# A nanobody against a BolA family transcriptional regulator

The surface covered by this nanobody, on a BolA family transcriptional regulator from Gammaproteobacteria, combined an arginine-rich helix, neighbouring strands bearing acidic and hydrophobic side chains, and a stretch near the C-terminus. All structures and binding outcomes here are predictions, with no experimental measurement behind them.

Target sequence: MLKTMLTMKRFQKEIYQSQERINLRDLRRKMINKIKELLSKNLNISELDILDESPNHGGYNGSVTHVKIIVISDDFTELKLLDRHKLVYKAMDTLVSQIHAISIIAKTPYEWSKSNDFQQSPPCGKQN

Starting nanobody: EVQLVESGGGLVQAGGSLRLSCVASGIDDLSPYMAWYRQPPGNERDWVATIGETLTSYADSVKGRFTVSRDNAKNTLYLQMNSLEPEDTATYYCWDNEDRIWGQGTLVTVSS

Backbone model:
């Protein structure tokens, strides 16, 4: 009787944990999309990508803890690195405090074309 | 359960081209952050390319020759490989970072 009751509690826990994993996936994607929306609203963005690097770190539990933000904007023109990062943090508003680690690549379209041509170069024979 | 299945590998002459496919099943859409890795015979698995939602990044050894792309409607990740060299010989794996899942691999052999 006690063994059967413990087995039933184990099954209920497994169902709950499976549903929580699905919900956590949706919450992660909602967080990433919210960051994208705030950045797009508050900066004049040419290109934007947000890479969730949280699974690559120890202690990963399914939440968004580590992101890399790649943001290409003319708003960074003639700004030094620190000031570019401040613009990104300001555009993220209160979300910046909810993420453990934020890595930022902040470049103008001109700088991006010169430093990462393979990612943004137009299609041509030597490029592909 | 999420599964990744690579295909398109085979034997090709140096200078040739191949297109690899990675079909994801058990999900509604591809993870936003996916990658290709390769394992040369007798060596460790090496990073080849990463694709986010809009941007891509490549290992120096493949830049200009390989192109990663996705078709979200088909839940498929692609790797277009041009100007293949014998050093590109490896088993190629797709990687789903969000789900932490590897595919089974597809063998590419480039003959001189």
């Amino acid at each position: 009787m006690l063994k059967t009751m413990l087995t039933m509690k184990r099954f209920q826990k497994e169902i709950y944990q499976s549903q929580e994993r699905i919900n956590l996936r949706d919450l992660r994607r909602k967080m990433i999309n919210k960051i994208k929306e705030l950045l797009s609203k508050n900066l004049n963005i040419s290109e934007l990508d947000i890479l969730d690097e949280s699974p690559n770190h120890g202690g990963y539990n399914g939440s968004v803890t580590h992101v890399k933000i790649i943001v290409i904007s003319d708003d960074f023109t003639e700004l030094k690195l620190l000031d570019r990062h401040k613009l990104v943090y300001k555009a993220m508003d209160t979300l910046v405090s909810q993420i453990h680690a934020i890595s930022i690549i902040a470049k103008t379209p001109y700088e991006w074309s010169k430093s990462n041509d393979f990612q943004q170069s137009p299609p041509c024979g030597k490029q592909n | 359960e999420v599964q990744l299945v690579e295909s398109g590998g085979g034997l090709v002459q140096a200078g040739g081209s191949l297109r690899l496919s990675c079909v994801a099943s058990g999900i509604d859409d591809l993870s936003p952050y996916m990658a290709w890795y390769r394992q040369p015979p007798g060596n460790e698995r090496d990073w080849v390319a990463t694709i986010g939602e809009t941007l891509t990044s490549y290992a120096d050894s493949v830049k200009g020759r390989f192109t990663v792309s996705r078709d979200n409607a088909k839940n498929t990740l692609y790797l277009q490989m041009n100007s293949l060299e014998p050093e590109d010989t490896a088993t190629y794996y797709c990687w789903d970072n969000e789900d932490r899942i590897w595919g089974q691999g597809t063998l590419v052999t480039v003959s001189s």

Numbering is sequential along each chain, without an antibody scheme. Every mutation was made in the binder, and each variant was built on and compared with the baseline, the best design up to that point.

## T54->S

Binder T54, in CDR2, hydrogen-bonded to the target's L48 backbone and to D49, both on a strand. With serine, predicted affinity was essentially unaltered, and the baseline stayed. S54 kept those bonds and added one to target E47, suggesting that the hydroxyl mattered more than threonine's methyl group.

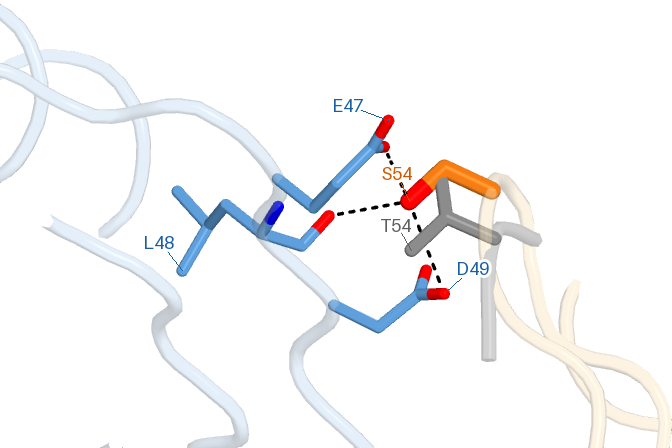
T54->S beside target E47, L48 and D49, with the old side chain gray, the new one orange and target residues blue. Throughout, dashed lines are the polar contacts of just the one model drawn; some don't hold up in repeat predictions, and the text doesn't count them.

## Y33->S/S57->T

In CDR1, Y33 lay against target L51 and D52, while S57 in CDR2 grazed target Q119. The pair was unfavorable for predicted binding and was dropped. The complex could not be modelled reliably. Loss of the aromatic ring was a plausible cause, though neither mutation was tested alone.

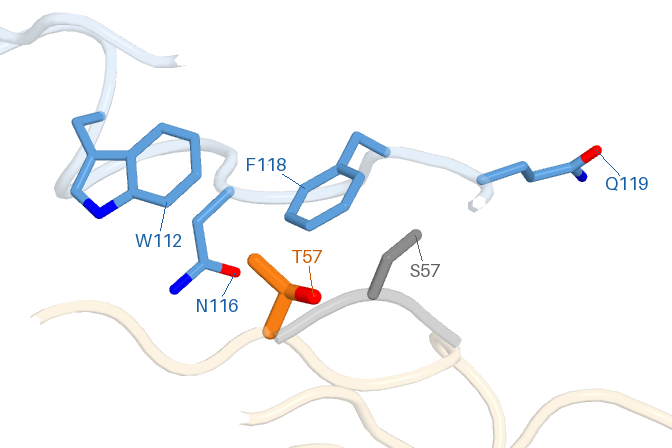
S57->T near target W112, N116, F118 and Q119.

## P32->Y/T54->S/E98->D

P32 in CDR1 brushed target R29, T54 bonded to the strand, and E98 in CDR3 formed salt bridges with target R25, R28 and R29. When these mutations were introduced, modelled binding held steady, leaving the baseline in place. Y32 packed against target R29 and I32, S54 preserved the strand bonds, and the shorter D98 bridged only to R28. Added packing may have offset the lost charge pairs.

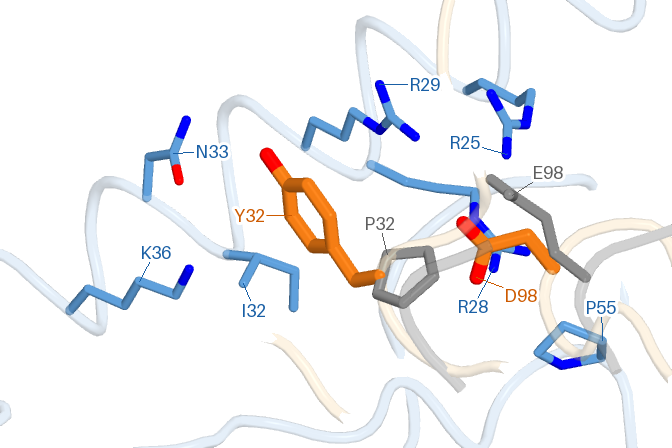
E98->D and P32->Y with target R25, R28, R29, I32 and P55.

## R100->Q

R100 in CDR3 rested on target P55 and Y60. Predicted affinity improved with glutamine, and this variant became the baseline. Q100 retained only the P55 contact, while binder W102 gained packing on target Q127. Removing a positive charge may have suited a loop that also faced the target's arginines.

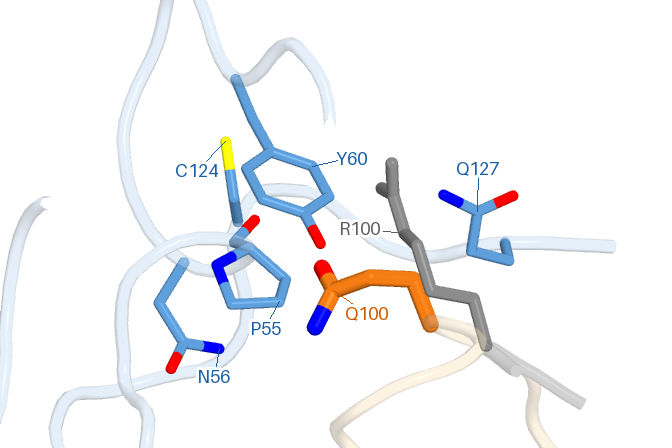
R100->Q with target P55, N56, Y60 and Q127.

## S57->N

In the new baseline, S57 packed against target F118 and hydrogen-bonded to its backbone. The computed effect of asparagine was unfavorable, so serine stayed. N57 kept both interactions, leaving no local explanation. Elsewhere some contacts formed, but binder Y33 lost target D52 and binder Y37 lost its bond to target Q120.

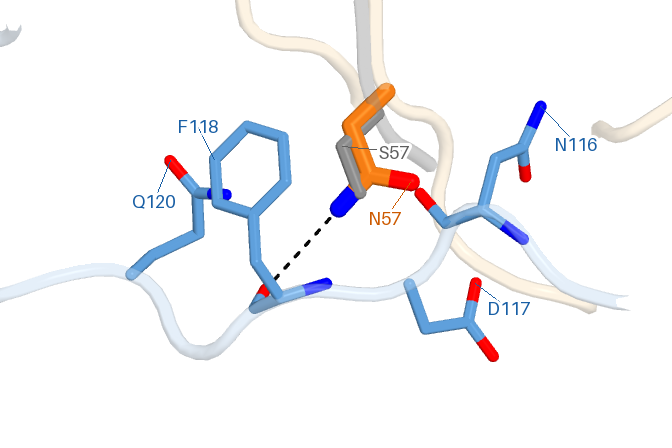
S57->N beside target N116, D117, F118 and Q120.

## D29->E/T50->N/L55->M

D29 in CDR1 formed a salt bridge with target R29. In CDR2, T50 touched target F118, and L55 packed against target E47, D49, I70, W112 and F118, with a backbone bond to D49. Modelled binding declined with these three mutations, and none was kept. The new residues preserved those contacts, and M55 added target L48. However, binder Y33 lost target D52 and binder W102 lost target Q127, hinting at a subtly poorer fit.

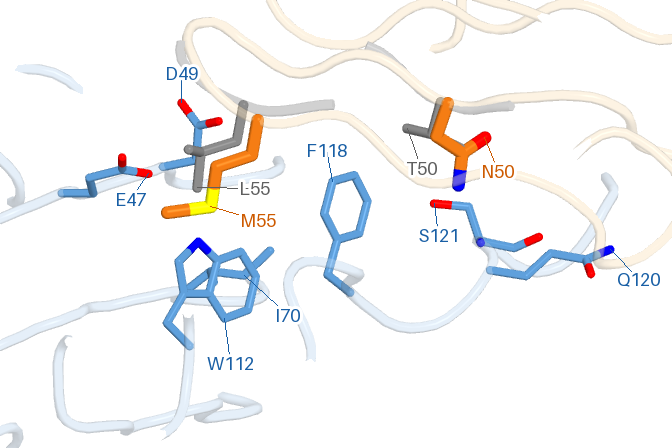
L55->M and T50->N with target E47, D49, I70, W112 and F118.

## A35->K/S57->T

A35 in CDR1 had only marginal contact with target Q120, and S57 engaged target F118. Predicted affinity improved, and both mutations entered the baseline. K35 found no stable partner, T57 merely grazed target W112, and several binder contacts with target F118 and Q120 disappeared, so the contacts did not explain the gain. The tolerance of T57 here did point to Y33->S as the earlier pair's liability.

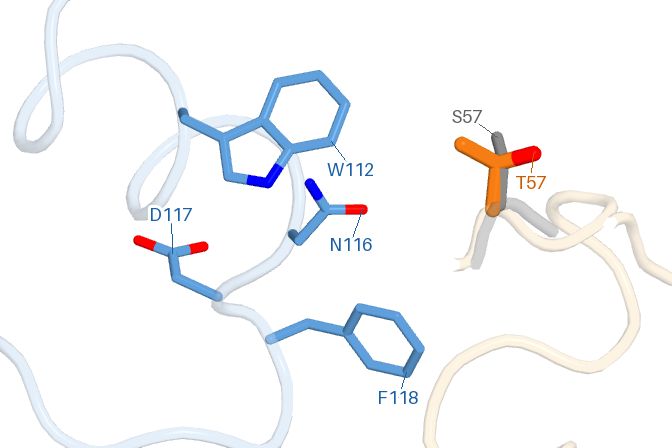
S57->T near target W112, N116, D117 and F118.

## Y33->W/G52->A/T54->I

Y33 lay on target L51 and D52, G52 in CDR2 skimmed target D49 and L51, and T54 bonded to the strand. The combination was strongly unfavorable for predicted binding and was discarded. W33 additionally reached target E53 and A52 remained marginal, while I54 traded the hydroxyl's bonds for packing on target E47, D49 and W112. The binder shifted, and its N97 lost a bond to the target's D52 backbone. Any of the three enlarged side chains could have contributed.

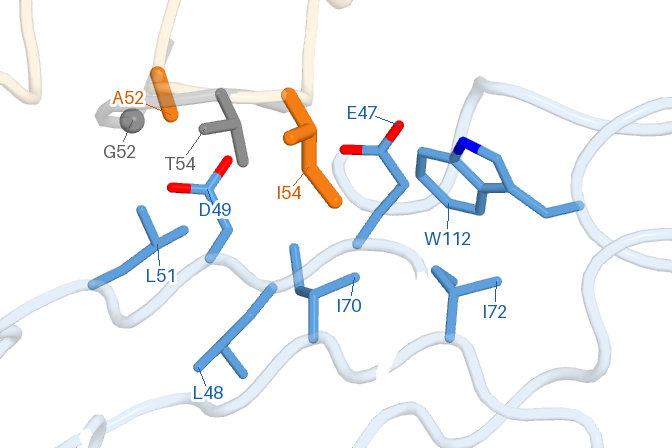
T54->I and G52->A with target E47, L48, D49, L51 and W112.

## T54->I

This variant changed only T54, the hydrogen-bonding partner of target L48 and D49. With isoleucine introduced, modelled binding declined sharply, and threonine was retained. I54 kept the backbone bond to D49 and packed on target E47, L48, D49, I70 and W112, but the pose moved and binder L55 lost its packing on E47 and D49. Hydrophobic contact apparently could not replace a hydroxyl that satisfied polar groups on the strand.

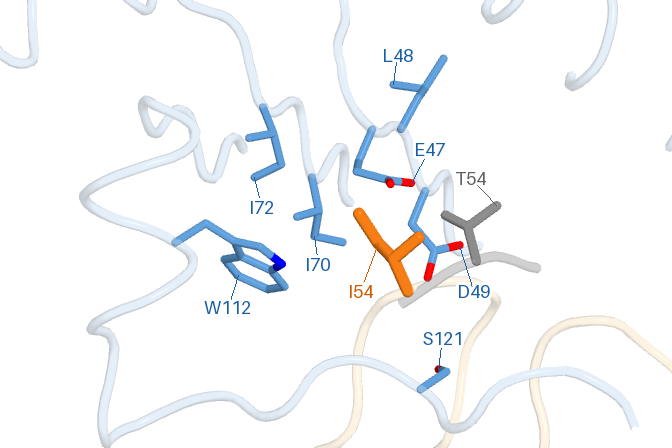
T54->I among target E47, L48, D49, I70 and W112.

## G52->A

G52 made only faint contact with target D49 and L51. Predicted affinity was compromised by alanine, so glycine stayed. A52 pressed against D49 and the binder moved, losing its L55 contact with target E47 and its D29 and E98 interactions with target R25. Glycine probably allowed a close approach that even a methyl group disturbed.

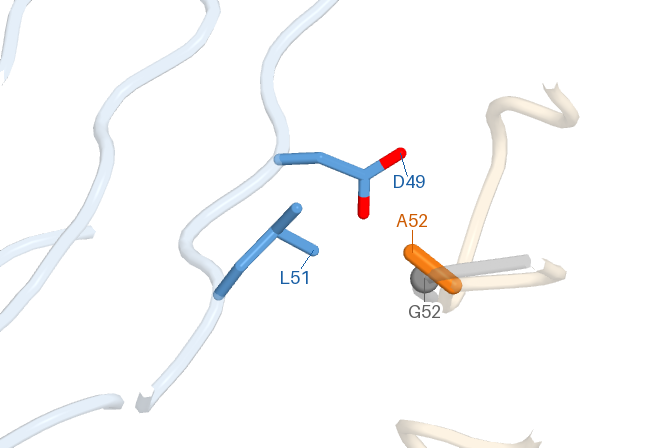
G52->A beside target D49 and L51.

## L30->I/K35->A/T54->I

L30 in CDR1 brushed target R25 and R29, K35 had no stable partner, and T54 bonded to the strand. The computed effect was unfavorable, and the baseline stood. I30 grazed target R29, A35 grazed target Q120, and I54 kept only its backbone bond to target D49. Binder Y33 and Y37 regained Q120, while two interactions with target R25 were lost. The missing hydroxyl was again a likely cause, although the decline was smaller than with T54->I alone.

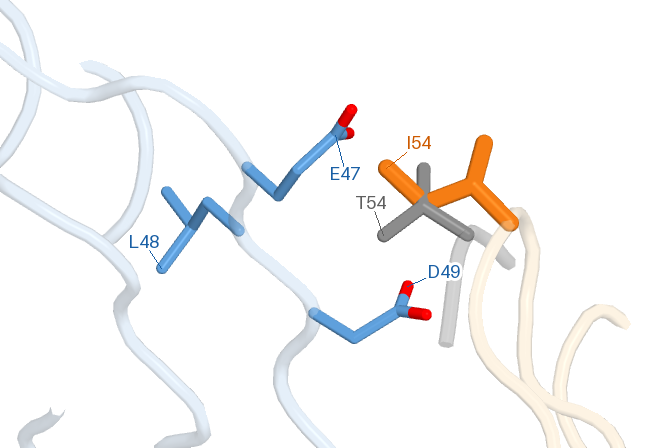
T54->I with target E47, L48 and D49.

## I27->F/D29->G/T57->F

I27 in CDR1 lightly touched target R25, D29 bonded to R25 through the backbone and bridged to target R29, and T57 grazed target W112. When all three were replaced, modelled binding improved, giving a new baseline. F27 and G29 made no lasting contacts, but F57 packed against target I70, W112 and F118, a hydrophobic cluster well suited to an aromatic ring. Binder D28 took over the salt bridge to R25 from binder E98, and binder P32 settled on R29. Either the new ring or a rearranged CDR1 could have supplied the gain.

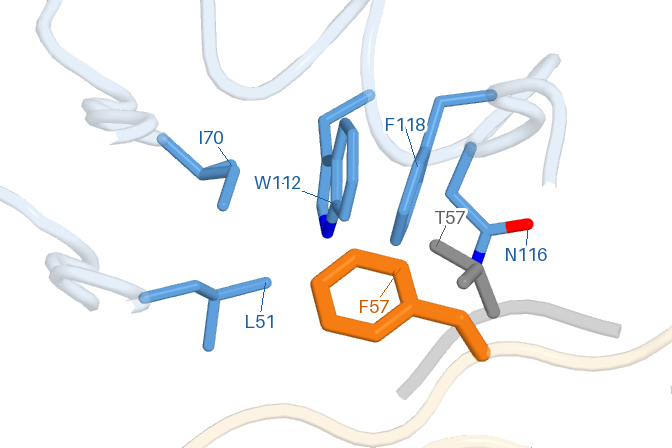
T57->F with target L51, I70, W112 and F118.

## D28->Y/Y33->W

D28 in CDR1 packed against target R25 and paired with its charge, while Y33 lay on target L51 and D52. Predicted affinity was compromised, and neither mutation was kept. Y28 packed on target I22 and R25 without a salt bridge, although binder E98 and D99 now bridged to R25. W33 left D52 for target D49, I50 and L51, bonding to the I50 backbone, and binder N97 lost its bond to target N56. Either replacement could have been responsible.

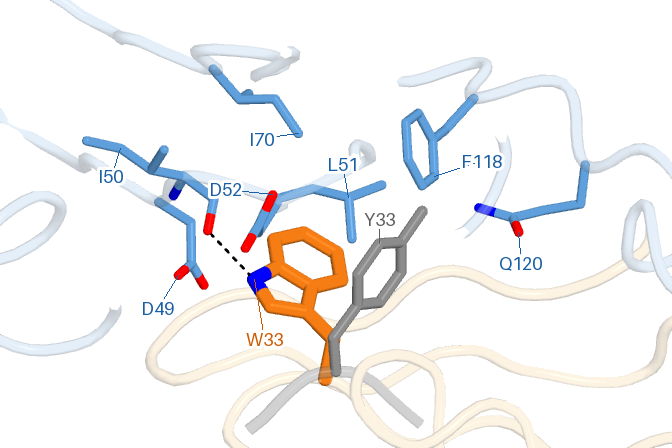
Y33->W with target D49, I50, L51 and D52.

## T54->S/Q100->R

T54 held its strand bonds, and Q100 rested on target P55. The pair was unfavorable for predicted binding and was set aside. Both new residues reproduced the old contacts. Since serine had been neutral earlier and glutamine had outperformed arginine, the restored positive charge was the likelier cause.

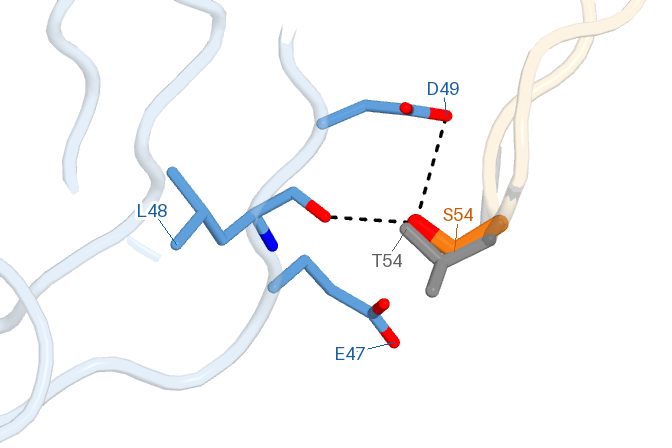
T54->S beside target E47, L48 and D49.

## Y33->W

Here only Y33, which covered target L51 and D52, was changed. Modelled binding declined with tryptophan, and tyrosine stayed. W33 again packed on target D49, I50 and L51 and bonded to the I50 backbone. The pose shifted, and target N56 bonded to binder Q100 in place of N97. The larger ring seemed to win its contacts at the expense of the overall fit.

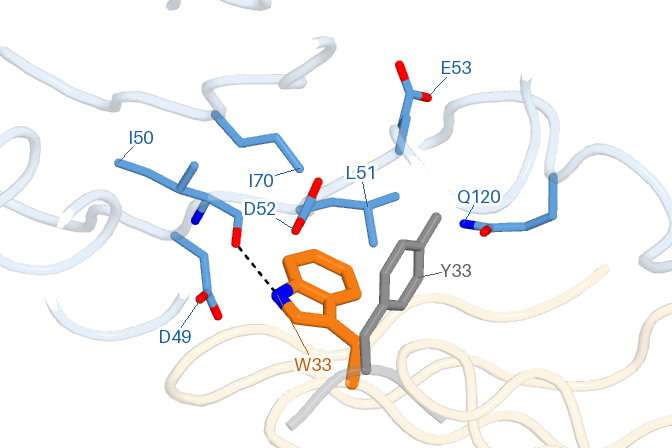
Y33->W among target D49, I50, L51, D52 and E53.

## T54->A/F57->L/E98->I

T54 bonded to the strand, F57 sat against target I70, W112 and F118, and E98 bridged to target R28 and R29. Predicted affinity was severely compromised, and the baseline was kept. A54 lost the hydroxyl's bonds, L57 left the cluster for target Q119, and I98 offered only packing on R29 and a backbone bond to R28. The binder shifted, and its D28 lost target R25. Three parts of the interface were disturbed together, so their shares of the loss could not be separated.

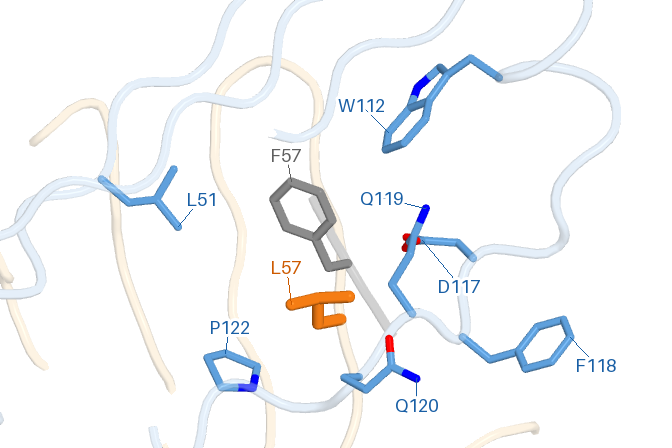
F57->L with target W112, F118, Q119 and Q120.

## The resulting design

The best design came from the I27->F/D29->G/T57->F variant and differed from the start by I27->F/D29->G/A35->K/S57->F/R100->Q. It was predicted to bind far better than the starting nanobody, with a confidently modelled interface. In this model binder K35 hydrogen-bonded to target Q120, and the framework also engaged the target's C-terminal stretch, including a salt bridge from binder K63 to target D117.

Final nanobody: EVQLVESGGGLVQAGGSLRLSCVASGFDGLSPYMKWYRQPPGNERDWVATIGETLTFYADSVKGRFTVSRDNAKNTLYLQMNSLEPEDTATYYCWDNEDQIWGQGTLVTVSS

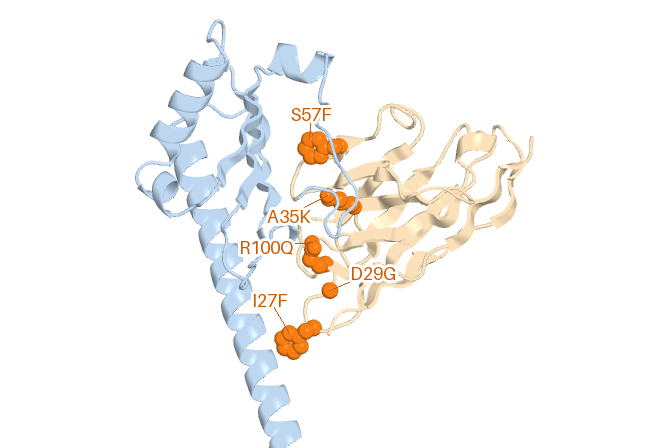
The whole final complex, with the target pale blue, the binder pale orange and side chains that differ from the start as orange spheres.

## What the target wanted from a binder

The predictions favored a CDR2 fitted closely to the strand around target D49: glycine at binder position 52, a small hydroxyl-bearing threonine or serine at 54, and backbone bonds from binder E53, T54 and L55. Binder E53 also paired with target K36. Tyrosine was preferred at binder position 33, over target L51 and D52, and neutral glutamine at 100, beside target P55.

The best model also placed binder F57 against target I70, W112 and F118, and the acidic binder residues D28 and E98 against target R25, R28 and R29, though none of these was tested alone.

The predictions argued against isoleucine at binder position 54, alanine at 52, tryptophan at 33, asparagine at 57 and arginine at 100. Extra local contacts were a poor guide, since every variant that displaced the binder was predicted to bind less well.